Nanobody variants against a Pseudomonadota cyclic nucleotide-binding domain-containing protein

The target is a cyclic nucleotide-binding domain-containing protein from Pseudomonadota: MKRPTLIACAALLPLLAACDTRQPPLDASITTRSTTMEPTVTYLHLLKHTPFFTSLTTAQLRWVIGHSHEWEARAGTAVAQCDDGATDRQDQAMWILLDGGWQIEAAGHAYPSDHASAGKWFSAAVTERSCRVVTTEHSYVMKIERADFDAMLAQGFAFGPHVDAGRRYYNELFTAAAELAK

Starting nanobody, numbered sequentially along the chain: EVQLVESGGGLVQPGGSLRLSCAASGFPSSSVLAIGWVRRAPGKGEELVAYILLSSGKTWYADSVKGRFTISADISKNTAYLQMNSLRVEDTAVYYCARHVLGGDEPGAEEYWGQGTLVTVSS

In silico complex, binder last:
């Protein structure tokens, strides 16, 4: 069974709008771009209201922004995958749900979460069982590489309660999934 | 080339209304997380006024404008709006629209600002 290529969605870019807004002499403020060390007022405010990050200082949030990657994800997007018994070779980055929802798919069952629940982050390090993390709605997701996340913890970033709650949640989830697979 | 152009500013009496527009062009097909409005009043720093998350439509407003201002976006026109009602002298400022673009595989987020549009509220 072949899936059609969805390249047509990219053709909906508003390229026609670009023709009516060429204004180079008056865009001096546009040339003053934020660097990775000087994040903007809007994004800092958004992160301060994201449950995973509410305990961080502005300086810590700037560090997060400079050491993370972000994507928009349509519903049904596979964000992360776990391979059976592949803990040392699979990506152990931290995935954080900034907005929207996702679910863990394991042993033929789905376990939904949102950005406010214990399952608002994920790392393949939480399990040795096969799984998928798939968005259930239009979502925004952040990836922090494992080494960068460990550096944030070493610097005292207050993620501990969220990490502890999520580990308990995933322990219960994968225990239940293992019983259903029997 | 990436451009943001604000329009709709001007002189208005207290209690009046204005609608600001922010037209965007030249952005790649990368994802846009949020559009925000920031204002800078004479002798004051920057104040985030409002933002909208484009995927969910969730909005946020500063306490100083809540109930009076409404942010919206028209994705088909690549344009965001700030409807400002019941304007006060204290709302006098240059208003900038800001667009936050996700970097994806590139580290660090980018935020683009327009040149600003002046709103003056006085008798």
């Amino acid at each position: 069974m072949k899936r059609p290529t969805l390249i047509a969605c990219a053709a909906l870019l508003p390229l026609l709008a670009a023709c009516d807004t060429r204004q180079p002499p008056l865009d001096a403020s546009i040339t003053t771009r934020s660097t990775t060390m000087e994040p903007t007022v809007t994004y800092l405010h958004l992160l301060k209201h994201t449950p995973f990050f509410t305990s961080l200082t502005t300086a810590q949030l700037r560090w997060v922004i400079g050491h993370s990657h972000e994507w928009e994800a349509r519903a049904g997007t596979a964000v992360a995958q776990c391979d059976d018994g592949a803990t040392d070779r699979q990506d152990q980055a931290m995935w954080i749900l900034l907005d929207g929802g996702w679910q863990i798919e394991a042993a033929g069952h789905a376990y939904p979460s949102d950005h406010a629940s214990a399952g608002k982050w994920f790392s393949a390090a939480v399990t040795e069982r096969s799984c998928r993390v798939v968005t259930t709605e239009h979502s925004y997701v952040m990836k922090i590489e494992r080494a960068d996340f460990d550096a944030m913890l070493a610097q005292g970033f207050a993620f501990g309660p969220h990490v502890d709650a999520g580990r308990r949640y995933y322990n219960e989830l994968f225990t239940a999934a293992a019983e259903l697979a029997k | 080339e990436v451009q943001l152009v604000e329009s709709g500013g001007g002189l208005v009496q207290p209690g009046g209304s204005l609608r600001l527009s922010c037209a965007a062009s030249g952005f790649p097909s990368s994802s846009v997380l949020a559009i925000g409005w920031v204002r800078r009043a004479p002798g004051k720093g920057e104040e985030l006024v409002a933002y909208i998350l484009l995927s969910s439509g969730k909005t946020w407003y500063a306490d100083s404008v809540k109930g009076r201002f409404t942010i919206s976006a028209d994705i088909s026109k690549n344009t965001a709006y700030l409807q400002m009602n019941s304007l006060r002298v204290e709302d006098t400022a240059v208003y900038y629209c800001a667009r936050h673009v996700l970097g994806g595989d590139e580290p660090g987020a980018e935020e683009y600002w327009g040149q600003g549009t002046l709103v003056t509220v006085s008798s």

All structures and outcomes here are computed rather than measured, and real binding may differ.

The first mutant is L102->V in the binder's CDR3, where leucine lies against target E70, W71, E72 and Y140. It ranks higher than the start and becomes the running best. Valine keeps target E70 and W71 in a shifted pose, and the backbone hydrogen bond to E70 passes from binder G104 to G103. The shorter side chain may let the loop settle better along this strand.

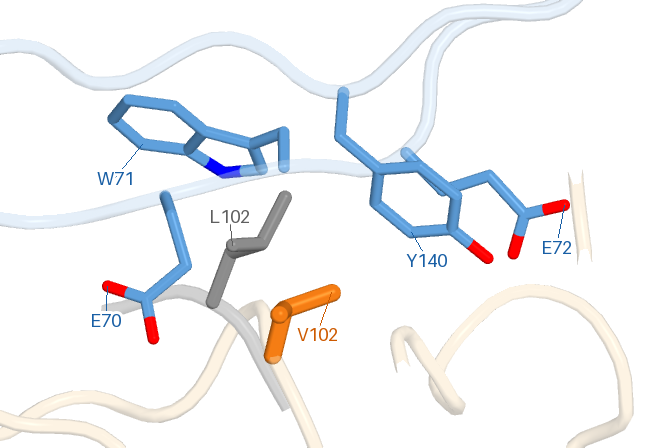
L102->V with the old side chain in gray, the new one in orange, and target E70, W71, E72 and Y140 in blue. The close-ups each come from a single predicted structure, whose polar contacts are dashed; the text goes by what most predictions agree on, which may be fewer bonds.

P107->G replaces a CDR3 proline that rests on target H67 and H69. The calculation disfavors it, and proline stays. The model cannot place this mutant reliably, so there are no new contacts to interpret. Added flexibility may be costly in this version of the loop.

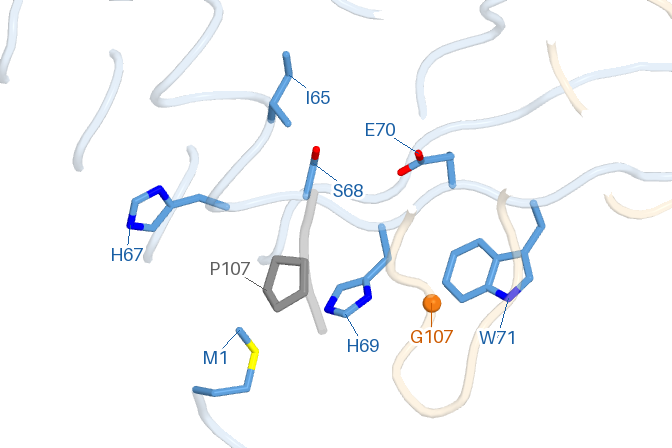
P107->G laid onto the earlier pose, with target H67, S68, H69 and E70.

Binder G108, also in CDR3, makes backbone hydrogen bonds with target I65 and S68. With G108->Y, predicted affinity decreases, and the substitution is dropped. Tyrosine only grazes target S68 and E70, and binder G103 loses its backbone bond to E70. The ring probably does not fit the turn that glycine allows.

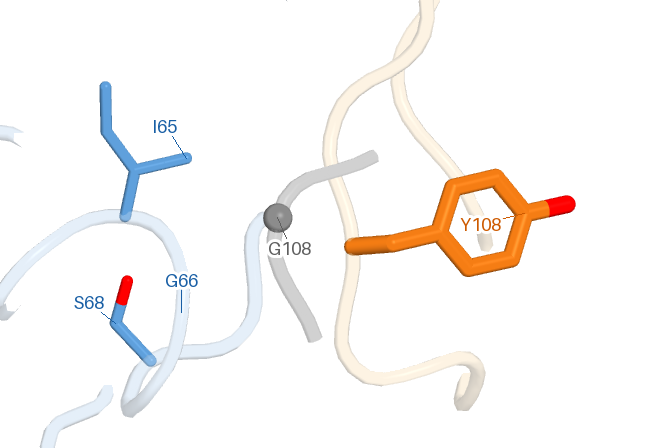
G108->Y beside target I65, G66 and S68.

D105->E lengthens an acidic CDR3 residue that has only marginal contact with target H69. The ranking is about the same, so the running best keeps aspartate. The glutamate's backbone bonds to target H69, while binder R40 loses a bond to target T36. These changes may offset each other.

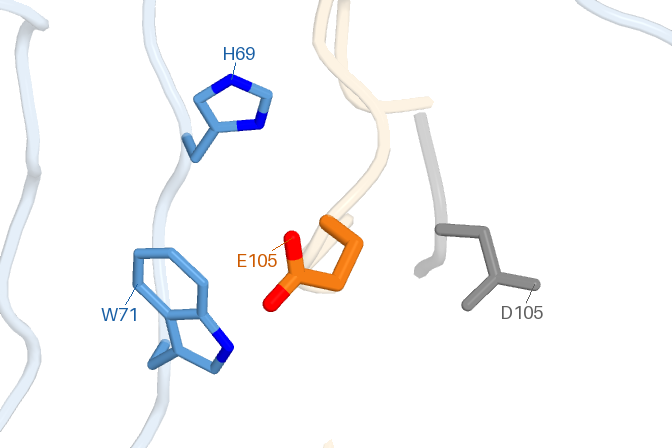
D105->E in the new pose, with target H69 and W71.

In CDR2, L53->F alters a leucine that sits against L46 on a target helix. This mutant ranks lower and is set aside. Phenylalanine reaches target D99 as well as L46, but the binder moves, separating its L33 from target Y43 and its V38 from target M37. The larger ring seems to gain local contact at the expense of fit elsewhere.

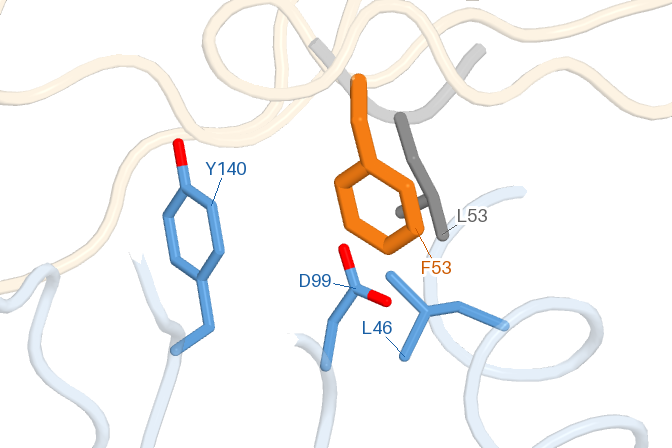
L53->F with target L46, D99 and Y140.

S30->G removes a CDR1 side chain that just brushes target E72. Predicted affinity increases sharply, and the substitution joins V102 in the running best. The glycine backbone hydrogen-bonds to target Y140. As the pose adjusts, binder S55 bonds to target D99, and binder W60 and H100 meet target H45 and E70, respectively. Glycine likely lets the main chain approach the target in a way serine hinders.

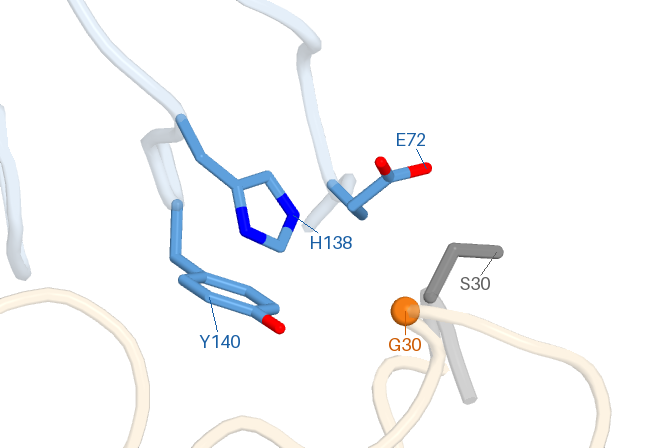
S30->G in the new pose, with target E72, H138 and Y140.

P107->G is next made with G30 in place, where the proline leans on target H69. It ranks far lower and is not kept. Glycine pairs with the backbone of target E70, but the pose changes and binder H100 and G104 both lose hydrogen bonds to that residue. The rearranged loop apparently gives up more than it gains.

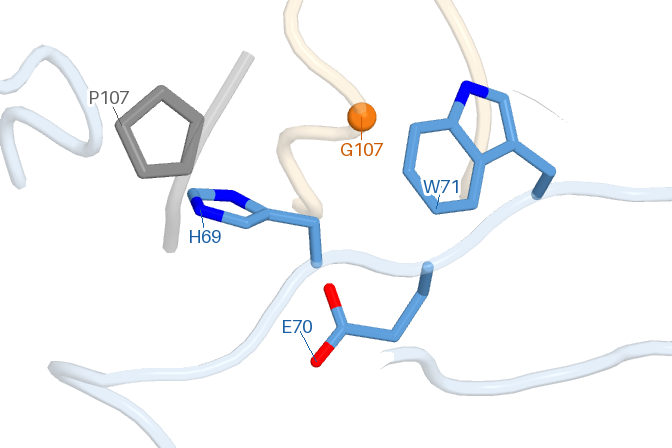
P107->G in the new pose, with target H69, E70 and W71.

Y112->P changes a tyrosine at the end of CDR3 that has no consistent contact with the target. The calculation strongly disfavors it, so tyrosine remains. Proline makes no lasting contact either, yet the binder shifts, losing the bonds from its G30 to target Y140 and its S55 to target D99. Proline's restricted backbone may distort the base of the loop and so misalign the other loops.

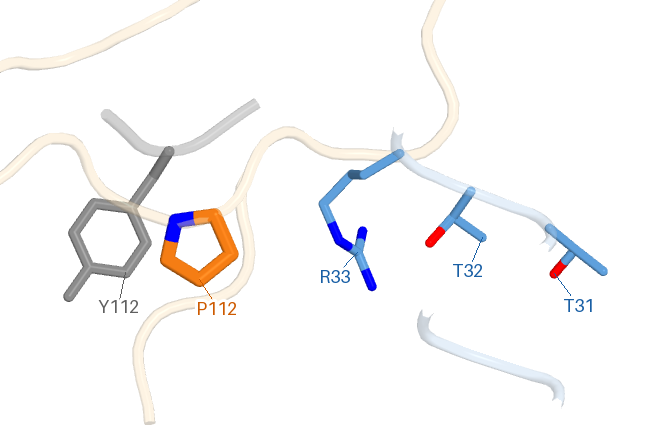
Y112->P with target T31, T32 and R33.

The CDR2 substitution Y51->Q replaces a ring lying against target H45 and L46. Predicted affinity decreases, leaving the running best unchanged. Glutamine still touches target H45 and bonds to the backbone of T42, but leaves L46. Binder S55 and W60 also lose their bonds to target D99 and H49. A broad aromatic surface probably suits this helix better than a flexible amide.

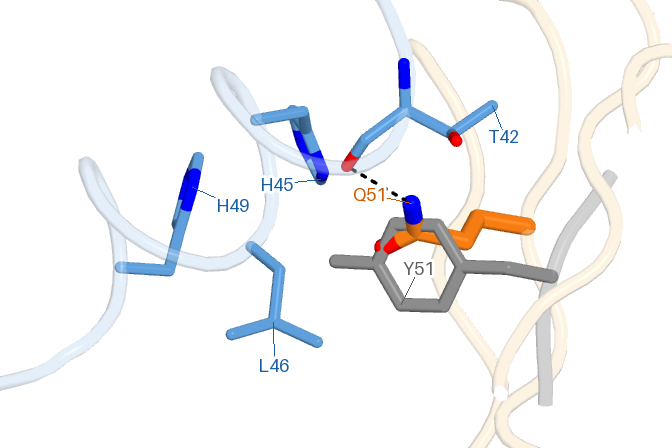
Y51->Q with target T42, H45, L46 and H49.

G108->I puts a branched side chain on the CDR3 glycine, which now only skims target I65 and S68. The mutant ranks far lower and is dropped. Isoleucine finds no stable partner, and the altered pose breaks the bond from binder S55 to target D99. Together with the tyrosine result, this suggests that the position needs glycine's small size or backbone freedom.

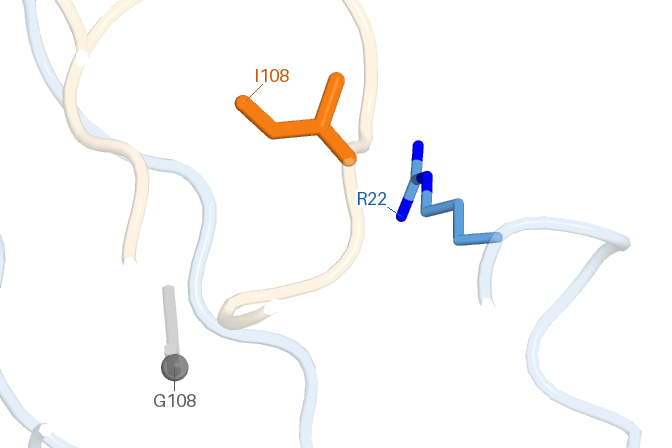
G108->I in the new pose, with target R22.

V102->K introduces a positive charge where the CDR3 valine nestles against target E70, W71 and Y140. Predicted affinity decreases steeply, and valine is retained. Lysine makes only glancing contact with target E70, and binder G30 and V32 lose their backbone bonds to target Y140. Despite the nearby glutamates, this site appears to prefer a compact nonpolar group, with leucine tolerated and valine better.

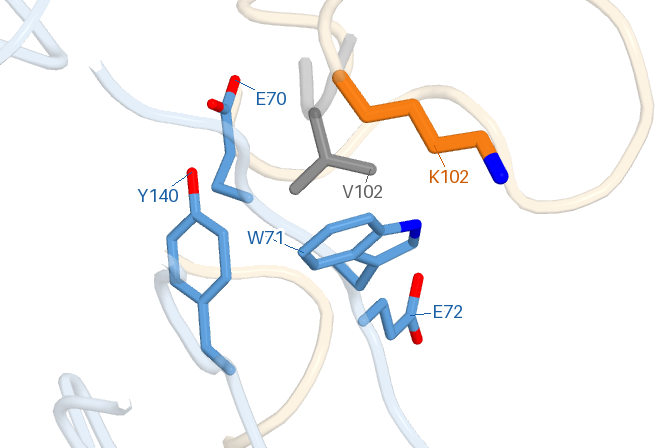
V102->K with target E70, W71, E72 and Y140.

H100->V replaces a CDR3 histidine that touches target Y43 and E70 and hydrogen-bonds to the latter. It is favored by the calculation and is carried forward with G30 and V102. Valine sits against target T42 and Y43. Target E70 now bonds to the backbone of binder A109 and releases that of binder G104. A small hydrophobic residue may fit the helix better while freeing the glutamate for a different loop arrangement.

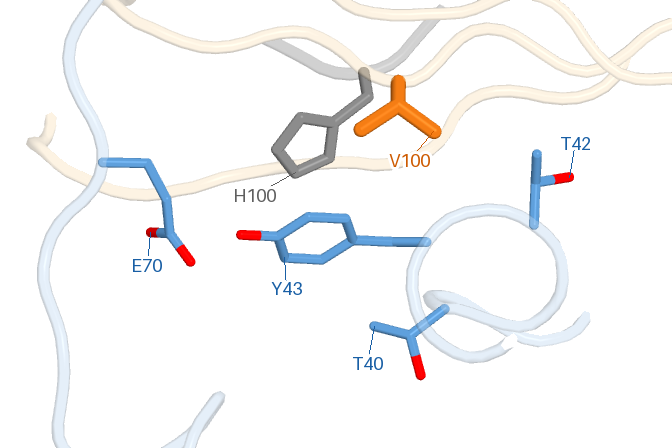
H100->V with target T40, T42, Y43 and E70.

Binder E111 in CDR3 lies along target P39 to T42, hydrogen-bonding to the backbone of V41, T42 and Y43 and to the T42 side chain. E111->I ranks far lower and is discarded. No dependable pose emerges for it. A carboxylate is well suited to the exposed amides at the start of a helix, and isoleucine's inability to accept those bonds is the likely cause.

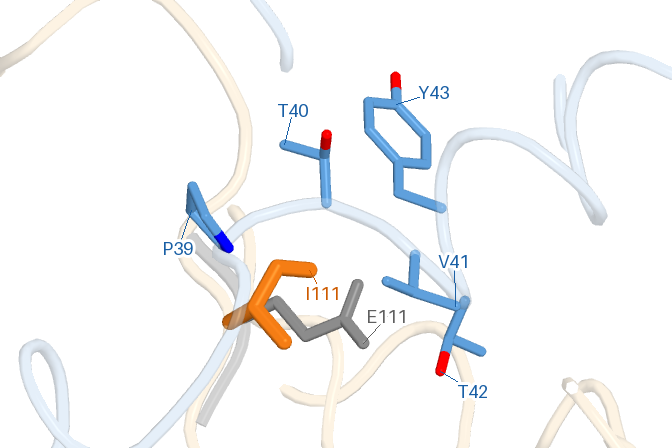
E111->I laid onto the earlier pose, with target P39, T40, V41, T42 and Y43.

K58->T shortens a CDR2 lysine that is only loosely in touch with target H49 and H115. Predicted affinity is essentially unchanged, and lysine stays. The pose moves, with threonine still just reaching target H115. Neither side chain seems to contribute much here.

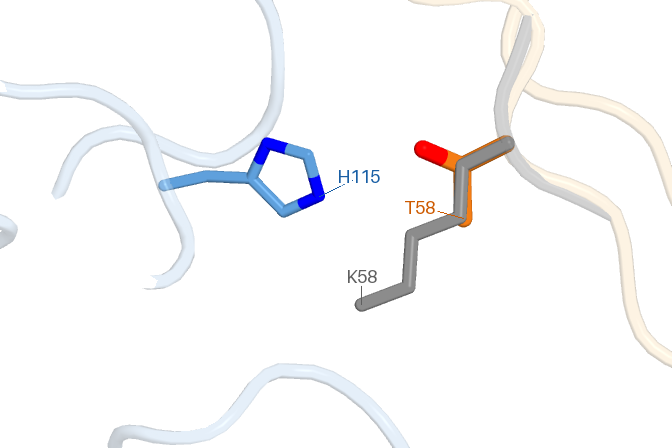
K58->T in the new pose, with target H115.

G30->F adds a ring to the CDR1 glycine, whose backbone now bonds to target H138 and Y140. The calculation disfavors this heavily, and glycine is kept. The mutant's placement is too uncertain to describe. As with serine, a side chain here probably obstructs the close approach of the backbone.

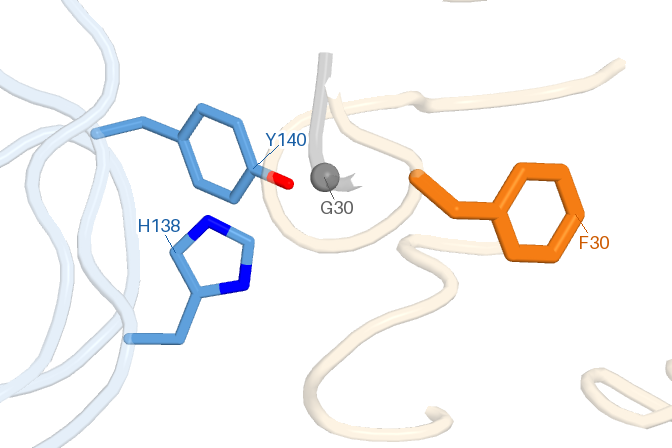
G30->F laid onto the earlier pose, with target H138 and Y140.

P107->G is now made in the running best containing V100, where the proline contacts target H69 and W71. The mutant ranks higher and is adopted. The backbones of binder G107 and E106 bond to target H69, and that of binder G104 to target W71. Only H100->V separates this background from the one in which the same substitution ranks far lower. Glycine's flexibility may pay off once the loop no longer depends on the histidine's hold on target E70.

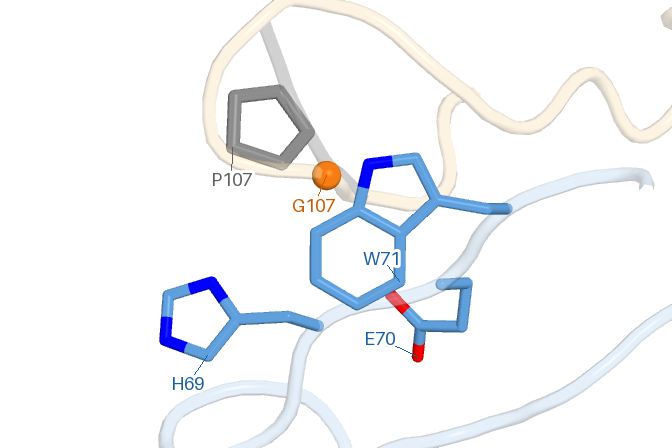
P107->G with target H69, E70 and W71.

E111->V replaces the CDR3 glutamate, which bonds to target V41, T42 and Y43 and now also pairs with the backbone of E38. Predicted affinity decreases greatly, so glutamate remains. Valine keeps only the contact with target T40, and in the shifted pose binder E110, Y112 and W113 lose target M37, T35 and T36, respectively. The glutamate's hydrogen bonds, which neither valine nor isoleucine can supply, appear to anchor this whole stretch.

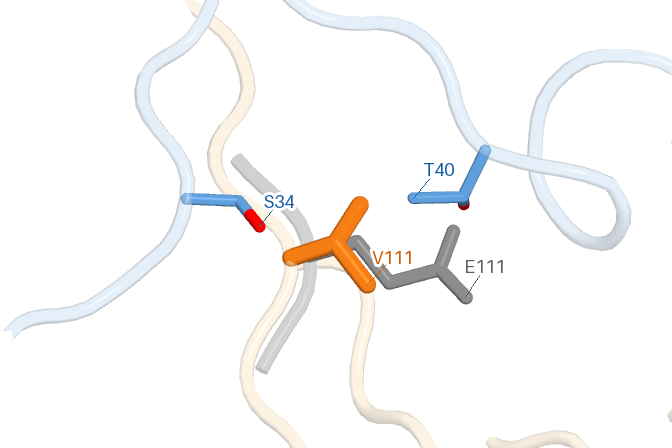
E111->V in the new pose, with target S34 and T40.

The best design overall is S30->G/H100->V/L102->V/P107->G, which ranks far higher than the start and has a confidently predicted interface: EVQLVESGGGLVQPGGSLRLSCAASGFPSGSVLAIGWVRRAPGKGEELVAYILLSSGKTWYADSVKGRFTISADISKNTAYLQMNSLRVEDTAVYYCARVVVGGDEGGAEEYWGQGTLVTVSS

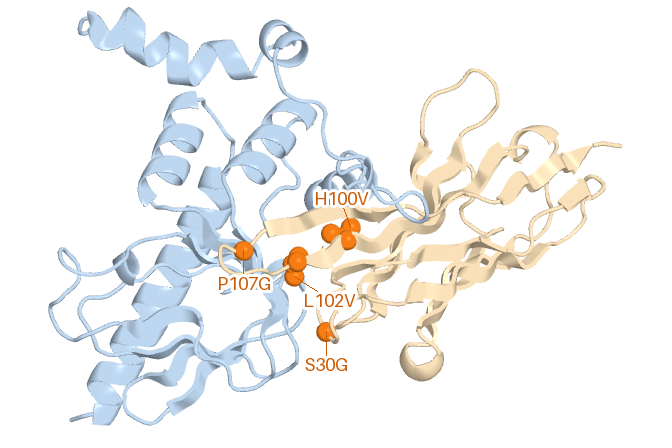
The final complex, with the target in pale blue, the binder in pale orange and the side chains that differ from the start as orange spheres.

The predictions favor a binder that holds the target helix from V41 to H49 with side chains. Glutamate at binder position 111 caps the start of that helix, valine at 100 covers target T42 and Y43, and tyrosine at 51 and leucine at 53 lie against target L46. The neighboring strands and loops are met largely by backbone. Glycine at binder position 30 bonds to target H138 and Y140, while CDR3 follows target H69 to E72 with a compact valine at 102 and glycine at 108. Glycine at 107 is favored only in the background containing V100, so it should be judged together with the rest of the loop.

The calculation argues against bulk at binder positions 30 and 108, phenylalanine at 53, glutamine at 51, lysine at 102, a nonpolar residue at 111 and proline at 112. Positions 58 and 105 tolerate the substitutions tried, with no clear change in predicted affinity.